# An antibody Fv against a HicA family toxin

The starting design is an antibody Fv that sits mainly on the β-strands of its target, a HicA family addiction module toxin from Microbacteriaceae.

Starting design: VH: EVQLVESGGGLVQPGGSLRLSCAASGFTFSDYGMNWVRQAPGKGLEWVGEILYKSPSYTTHYAESVKGRFTISRDDSKNSLYLQMNSLKTEDTAVYYCARDGFNQGGGGGGEGISEPWGQGTTVTVSS VL: DIVMTQTPLSLSVTPGQPASISCKSSQSFEESEGYLFLNWVLQKPGQSPQRLIYEVSNRDSGVPDRFSGSGSGTDFTLKISRVEAEDVGVYYCMQSLGKHTFGQGTKLEIK

Target: MVKEVKQREVERVLAAEGWILARTKGGHNVWKSPDGESLAIPTHGTVSPGVVRQVLKRVPGAPERWR

Here is the predicted structure of the unmutated complex.
Amino acid sequence: MVKEVKQREVERVLAAEGWILARTKGGHNVWKSPDGESLAIPTHGTVSPGVVRQVLKRVPGAPERWR
Amino acid sequence: EVQLVESGGGLVQPGGSLRLSCAASGFTFSDYGMNWVRQAPGKGLEWVGEILYKSPSYTTHYAESVKGRFTISRDDSKNSLYLQMNSLKTEDTAVYYCARDGFNQGGGGGGEGISEPWGQGTTVTVSS
Amino acid sequence: DIVMTQTPLSLSVTPGQPASISCKSSQSFEESEGYLFLNWVLQKPGQSPQRLIYEVSNRDSGVPDRFSGSGSGTDFTLKISRVEAEDVGVYYCMQSLGKHTFGQGTKLEIK
């Protein structure tokens, strides 16, 4: 069962997996993958389970403990 | 005035090569991602590829139809974007546009994805 | 790649009447804050394309307020409340969630 995760932890994983922080806009940080995909991460401290599931699906190195 | 101008189109035989240029003015070119988009005669728009800005490394991405044959580059000191097209095919015949992306390292602007401006286009014809 | 499917592919509208164009994606944008990645583009006859709407519903500078966008998930709509002669052209939805893709285009004509 996927739980919410701290924003800083999610973004640390994205950076470690080669994603680029592209910009901050309207309560989101927009990250770009090495393959050109985009992912918006909310900037209010925690990241909902829905967004965490997208990170798990699209980021191979994402921690298994988030599942 | 924010402006993009494409050049370098022309007639080329299948298997040939051509290099397109896009000259930018009126904005801080180095802050923005850039796109190439093409339109075959009588057809819709097709994204060709993108190049991001310098940090961390001018990352590029391409449509599958052109991957391995086309290379996007930029020279920020000349405010110029380029498209090197190799191994051209008749299906590459199109008007080629450059367009600025809203994706920029300054964090401002309106929306991620192909935005404004677009150039007027340059025509590439690949024919025997 | 994410496929964007527009309906109708062509429409003919009496001036002053509304028009509506549908765009459906092959992949849901809902859980990835998808509203950030859906745009609309117009190409008028003989002109370069121009962006009309970004982030589903925001009009670009200079775009008349008779244009509005809406939608979520896989289903997005562009509406023109009262079509004018200058609105003729081909309308495309496009997405930047993945590698950028356009819909097939919807040709708007005046009848």
């Amino acid at each position: 069962m996927v739980k919410e995760v701290k924003q800083r932890e999610v973004e640390r994983v994205l950076a470690a997996e080669g994603w680029i922080l592209a910009r901050t806009k309207g309560g989101h940080n927009v990250w770009k993958s090495p393959d050109g995909e985009s992912l918006a991460i909310p900037t209010h401290g925690t990241v909902s389970p829905g967004v965490v599931r997208q990170v798990l699906k699209r980021v191979p190195g994402a921690p298994e403990r988030w599942r | 005035e924010v402006q993009l101008v494409e050049s370098g189109g022309g007639l080329v035989q299948p298997g040939g090569s051509l290099r397109l240029s896009c000259a930018a003015s009126g904005f801080t070119f180095s802050d923005y991602g850039m796109n190439w988009v093409r339109q075959a005669p009588g057809k819709g728009l097709e994204w060709v590829g993108e190049i991001l800005y310098k940090s961390p490394s001018y990352t590029t991405h391409y449509a599958e139809s052109v991957k391995g044959r086309f290379t996007i580059s930029r020279d920020d000191s000349k405010n110029s974007l380029y498209l090197q097209m190799n191994s051209l095919k008749t299906e590459d015949t199109a008007v080629y546009y450059c367009a600025r992306d809203g994706f920029n390292q300054g964090g401002g602007g309106g929306g991620e994805g192909i935005s404004e401006p677009w150039g007027q286009g340059t025509t590439v014809t690949v024919s025997s | 790649d994410i496929v964007m499917t527009q309906t109708p592919l062509s429409l003919s509208v009496t001036p002053g009447q509304p028009a509506s164009i549908s765009c459906k994606s092959s992949q849901s944008f809902e859980e990835s804050e998808g509203y950030l990645f859906l745009n609309w583009v117009l190409q008028k006859p003989g002109q370069s394309p121009q962006r009309l709407i970004y982030e589903v519903s925001n009009r670009d500078s200079g775009v008349p307020d008779r244009f509005s966008g809406s939608g979520s998930g896989t289903d997005f709509t562009l509406k023109i409340s009262r079509v004018e002669a200058e609105d003729v052209g081909v309308y495309y939805c496009m997405q930047s969630l993945g590698k950028h893709t356009f819909g097939q285009g919807t040709k708007l004509e005046i009848k």

Binder residues are marked HC (heavy chain) or LC (light chain) and numbered sequentially along each chain; all others belong to the target. HC E50 and HC E112 form salt bridges with target K32, and LC E55 with R23 and K25. LC F37 rests against V30, S38 and A40, while LC E33 hydrogen-bonds to H28.

Nothing here is measured in a lab: structures and outcomes alike are computed.

## Trial 1

Gain, loss or no change from HC N104→T? A predicted loss.

This CDR-H3 asparagine only brushes target A22 and R23, yet with threonine the complex cannot be modelled reliably. A β-branched side chain may suit the glycine-rich loop poorly.

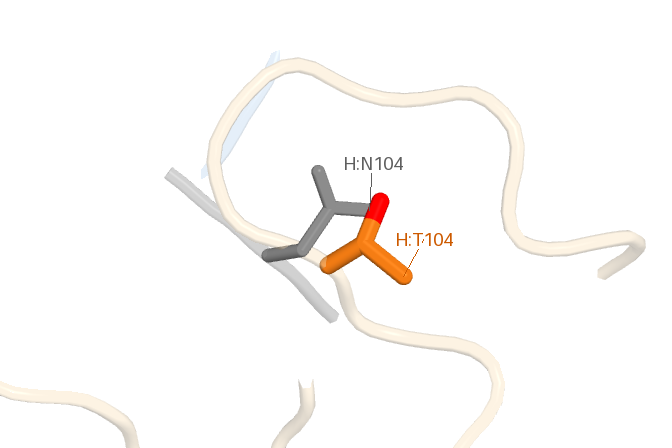
HC N104→T, old side chain gray and new orange, with no target residue (blue in other close-ups) near enough to draw. Throughout, dashed lines are the polar contacts of just the one model drawn; some don't hold up in repeat predictions, and the text doesn't count them.

## Trial 2

In what direction, if any, would LC S32→Q move binding? Predicted binding stays about level, so serine stays.

The CDR-L1 serine has no lasting target contact. Glutamine reaches L39, A40, Q54 and R58, apparently too lightly to matter.

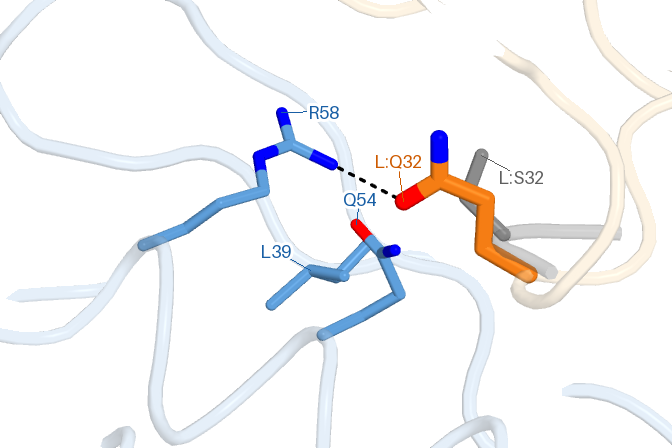
LC S32→Q with target L39, Q54 and R58.

## Trial 3

How does binding fare with HC Y53→R, LC F37→R and LC L97→V together? It is predicted to be impaired.

Beforehand, HC Y53 hydrogen-bonds to the backbone of target A22, LC F37 covers V30, S38 and A40, and LC L97 pairs backbones with S38. The variant has no dependable placement. Arginine may fit poorly on a largely nonpolar patch, but no single change is isolated.

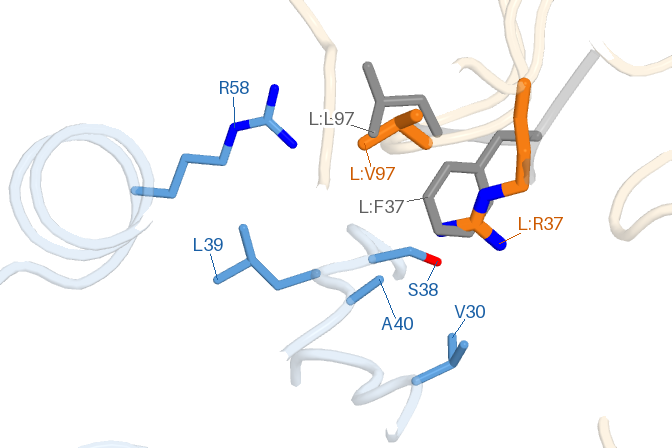
LC F37→R and LC L97→V with target V30, S38, L39, A40 and R58.

## Trial 4

Gain, loss or no change from HC F103→G, HC I114→L and LC E30→D? A predicted gain, and all three enter the running best.

In CDR-H3, HC F103 lies against target A22 and K32, whereas glycine merely grazes R23. HC L52 now meets K32, HC Y53 settles against A22 and HC H61 bonds to the S33 backbone, while HC P56 leaves I20. The other two changed positions make no steady contact before or after. Removing the ring may let CDR-H2 move in, though the credit cannot be divided.

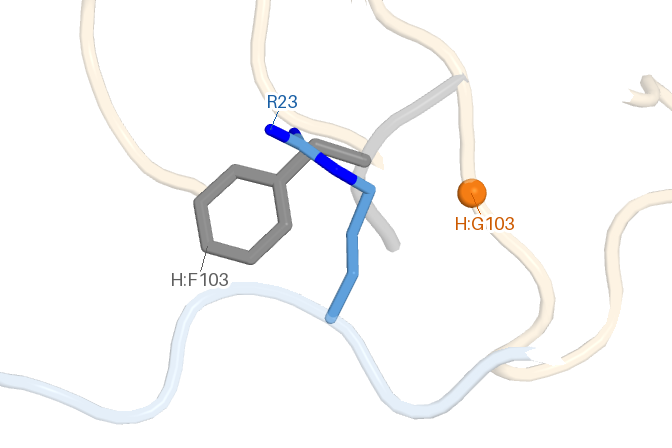
HC F103→G with target R23, the old binder laid onto the new pose.

## Trial 5

Which way, if any, would HC K54→W move binding? Sharply downward, in the prediction.

This CDR-H2 lysine just reaches target L21, and tryptophan leaves the binding mode uncertain. So faint a contact does not explain the drop; added bulk or lost charge might.

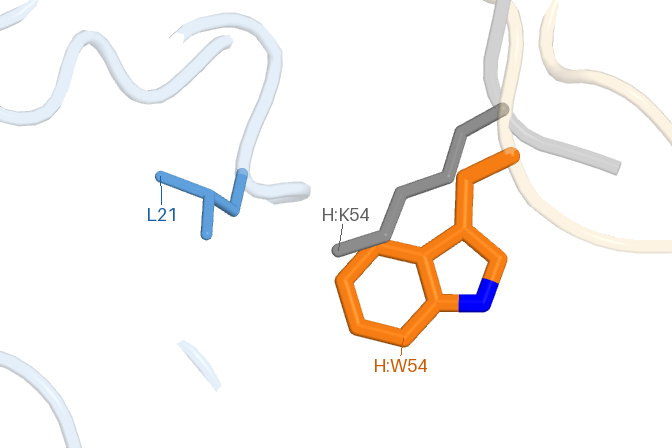
HC K54→W with target L21.

## Trial 6

What is the binding outcome of LC F37→M? Predicted binding is greatly impaired.

The CDR-L1 phenylalanine spans target V30, S38 and A40, and with methionine no convincing complex emerges. Hydrophobicity alone seems insufficient: a flexible chain lacks the ring's broad, rigid face.

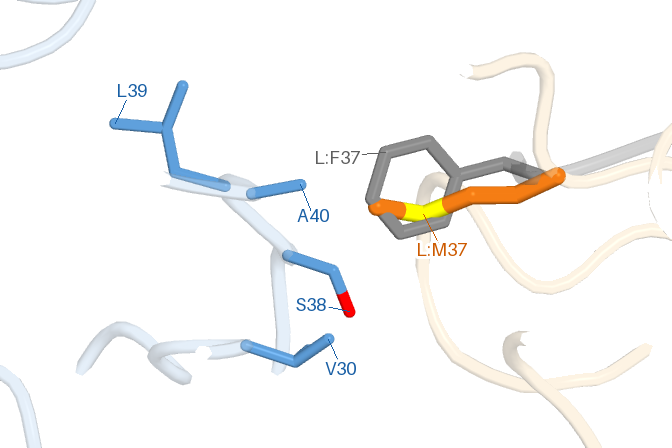
LC F37→M with target V30, S38, L39 and A40.

## Trial 7

Gain, loss or no change from LC F37→Q? A large predicted loss.

A polar amide replaces the ring over the same patch, and placement again becomes unreliable. Together with methionine, this suggests a need for flat aromatic packing.

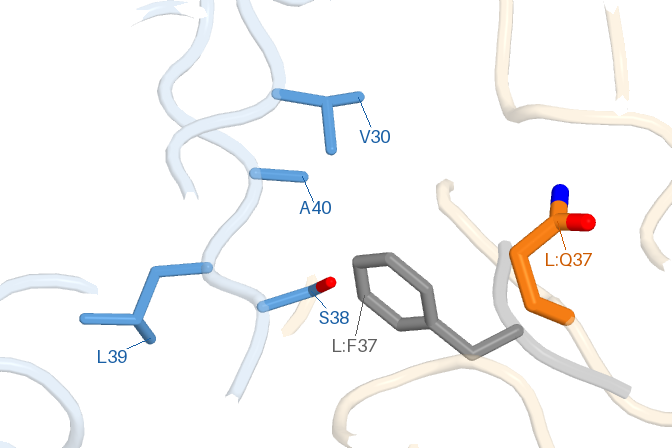
LC F37→Q with target V30, S38, L39 and A40.

## Trial 8

In what direction, if any, would LC E33→K move binding? Downward, as modelled.

The CDR-L1 glutamate hydrogen-bonds to target H28 and lies against H28 and A40. Lysine keeps only the A40 contact. It cannot accept a hydrogen bond from histidine, which plausibly explains the cost.

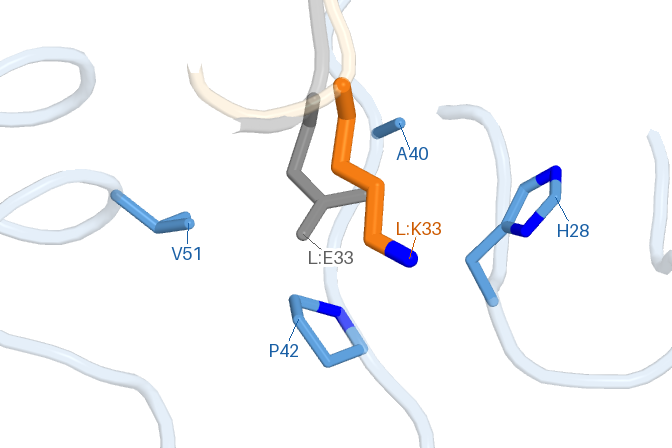
LC E33→K with target H28, A40, P42 and V51.

## Trial 9

How does binding fare with HC Q105→L, LC D30→S and LC H100→G? It is expected to weaken.

Beforehand, HC Q105 skims target T24, LC H100 skims K32, and LC D30 has no steady partner. The variant gives no trustworthy arrangement, so the contacts cannot show which change matters.

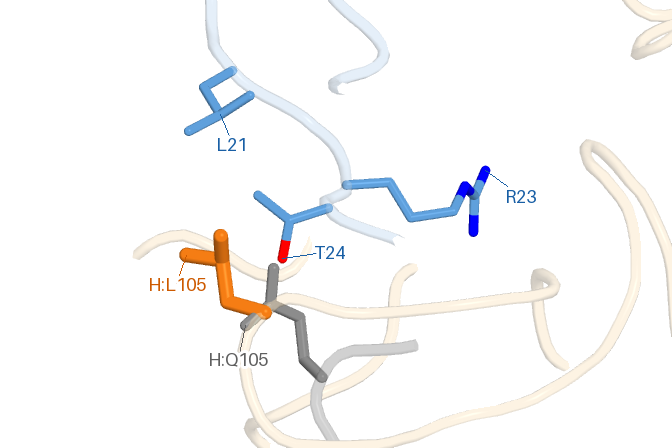
HC Q105→L with target L21, R23 and T24.

## Trial 10

Gain, loss or no change from LC H100→T? Essentially no predicted change, and histidine is retained.

Threonine gives up this CDR-L3 position's faint contact with target K32, and HC H61 loses its bond to the P34 backbone. Neither appears essential here.

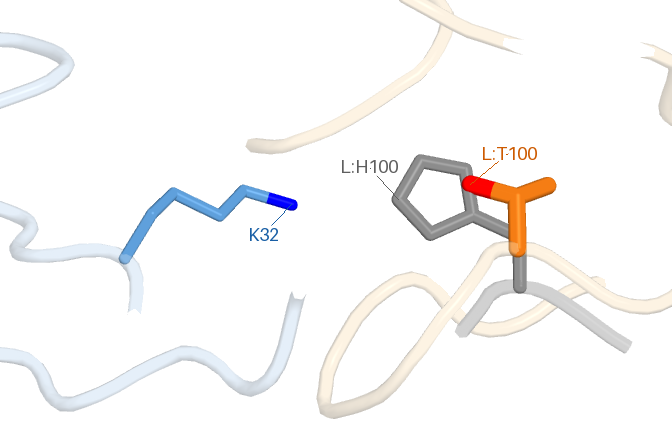
LC H100→T with target K32.

## Trial 11

Which way, if any, would LC E55→D move binding? Predicted binding stays put, as does the running best.

Both acids form a salt bridge from CDR-L2 to target K25, so the shorter reach seems sufficient. Elsewhere, LC D30 replaces LC E31 against Q54, and HC H61 loses its P34 bond.

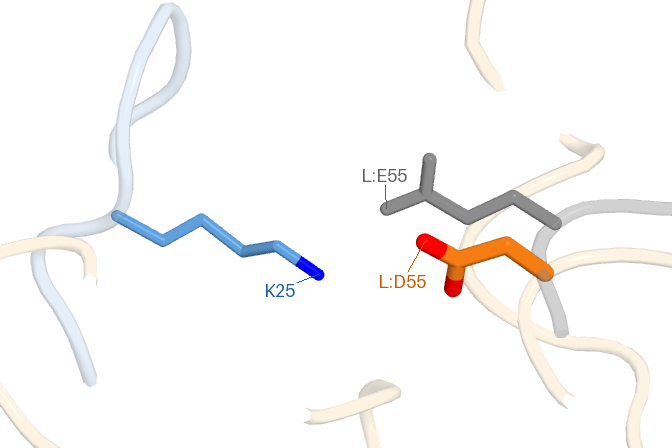
LC E55→D with target K25.

## Trial 12

What is the binding outcome of LC S32→T? Predicted binding improves, and the change is kept.

Threonine lightly touches target V51, where serine has no steady contact. Its extra methyl may suit that nonpolar helix residue better than the long, polar glutamine of trial 2, though the evidence is thin. LC D30 again replaces LC E31 at Q54, a swap that comes without a gain in trial 11.

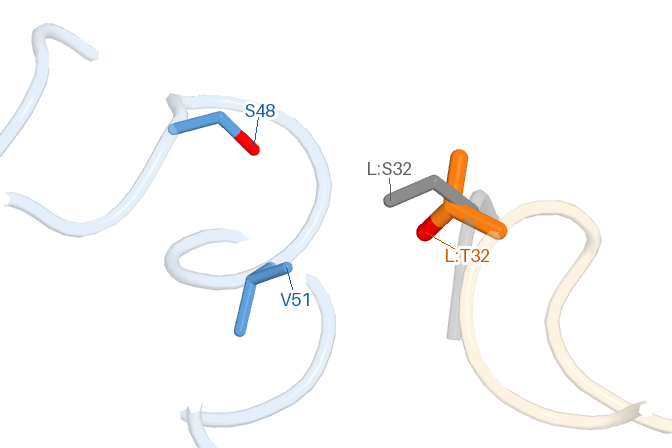
LC S32→T with target S48 and V51.

## Trial 13

Gain, loss or no change from HC G33→N? A predicted gain, carried forward.

The CDR-H1 glycine has no steady target contact, whereas asparagine hydrogen-bonds to the A22 backbone. Its short amide probably helps anchor this strand. HC E50 and HC H61 also close against K32, and the HC G110 backbone bonds to R23.

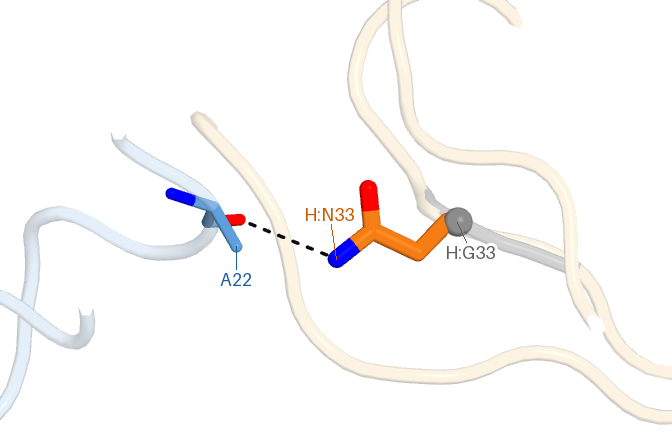
HC G33→N with target A22.

## Trial 14

In what direction, if any, would LC G98→Y move binding? Upward by prediction, giving a new running best.

In CDR-L3, glycine only grazes target G36 and E37. Tyrosine lies across D35, G36 and E37 and hydrogen-bonds to D35. LC K99 gains a backbone pairing with G36, although HC G110 loses its R23 bond. A ring with a polar tip seems well matched to this acidic turn.

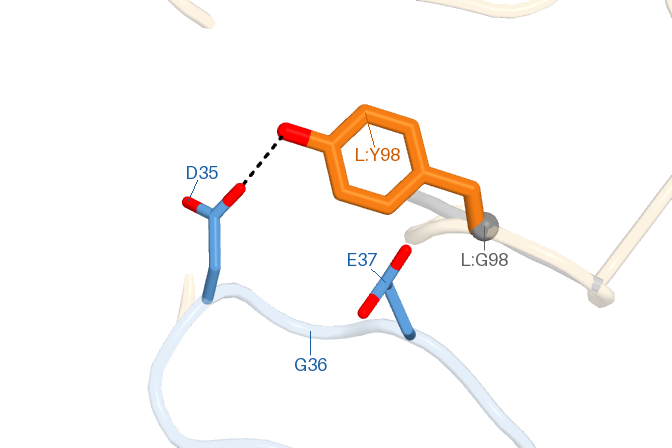
LC G98→Y with target D35, G36 and E37.

## Trial 15

How does binding fare with HC G102→E, LC L36→T and LC Y98→T? It is predicted to be severely impaired.

HC E102 makes fuller contact with target R23 than glycine does. However, LC T36 loses leucine's contact with H28, and LC E33 also leaves H28, bonding to S48 instead. LC T98 loses D35 and only brushes G36 and E37. Loosening two light-chain footholds probably outweighs the new contacts, but the changes are not tested separately.

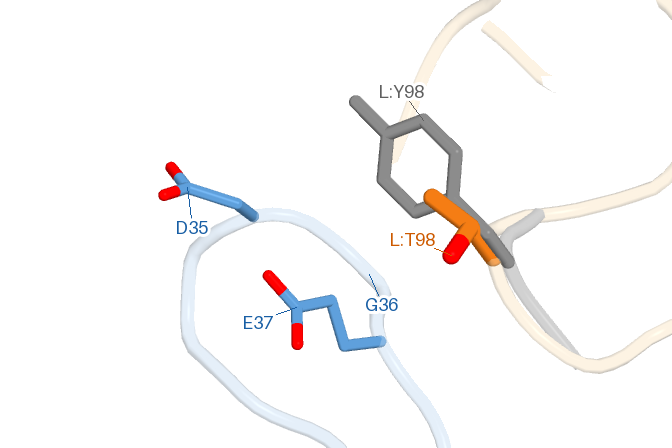
LC Y98→T with target D35, G36 and E37.

## What this target wants

The best design overall is that of trial 14, predicted to bind far better than the start. It carries HC G33→N, HC F103→G, HC I114→L, LC E30→D, LC S32→T and LC G98→Y.

Final design: VH: EVQLVESGGGLVQPGGSLRLSCAASGFTFSDYNMNWVRQAPGKGLEWVGEILYKSPSYTTHYAESVKGRFTISRDDSKNSLYLQMNSLKTEDTAVYYCARDGGNQGGGGGGEGLSEPWGQGTTVTVSS VL: DIVMTQTPLSLSVTPGQPASISCKSSQSFDETEGYLFLNWVLQKPGQSPQRLIYEVSNRDSGVPDRFSGSGSGTDFTLKISRVEAEDVGVYYCMQSLYKHTFGQGTKLEIK

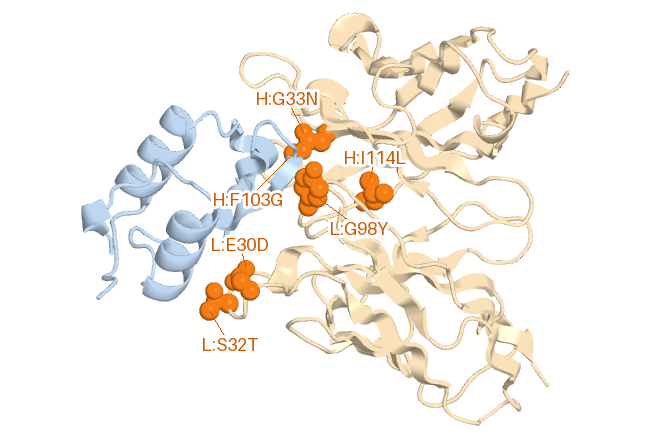
The final complex, target pale blue and binder pale orange, with side chains that differ from the start as orange spheres.

On the light chain, the predictions favor two aromatic rings: LC F37 over target V30, S38 and A40, and LC Y98 across D35 to E37. They also favor a hydrogen-bond acceptor at LC 33 for H28, with LC L36 alongside, and threonine at LC 32. The CDR-L3 backbone bonds to G36 and S38.

On the heavy chain, they favor a short amide at HC 33 for the A22 backbone. In the final model, the acids HC E50 and HC E112 pair with K32 and R23 respectively, HC L52 and HC Y53 cover A22, and HC G103 through HC G106 hydrogen-bond to T24.

The predictions tolerate a shorter acid at LC 55 and threonine at LC 100. They argue against flexible replacements for LC F37, lysine at LC 33, tryptophan at HC 54 and, at least in the starting design, threonine at HC 104.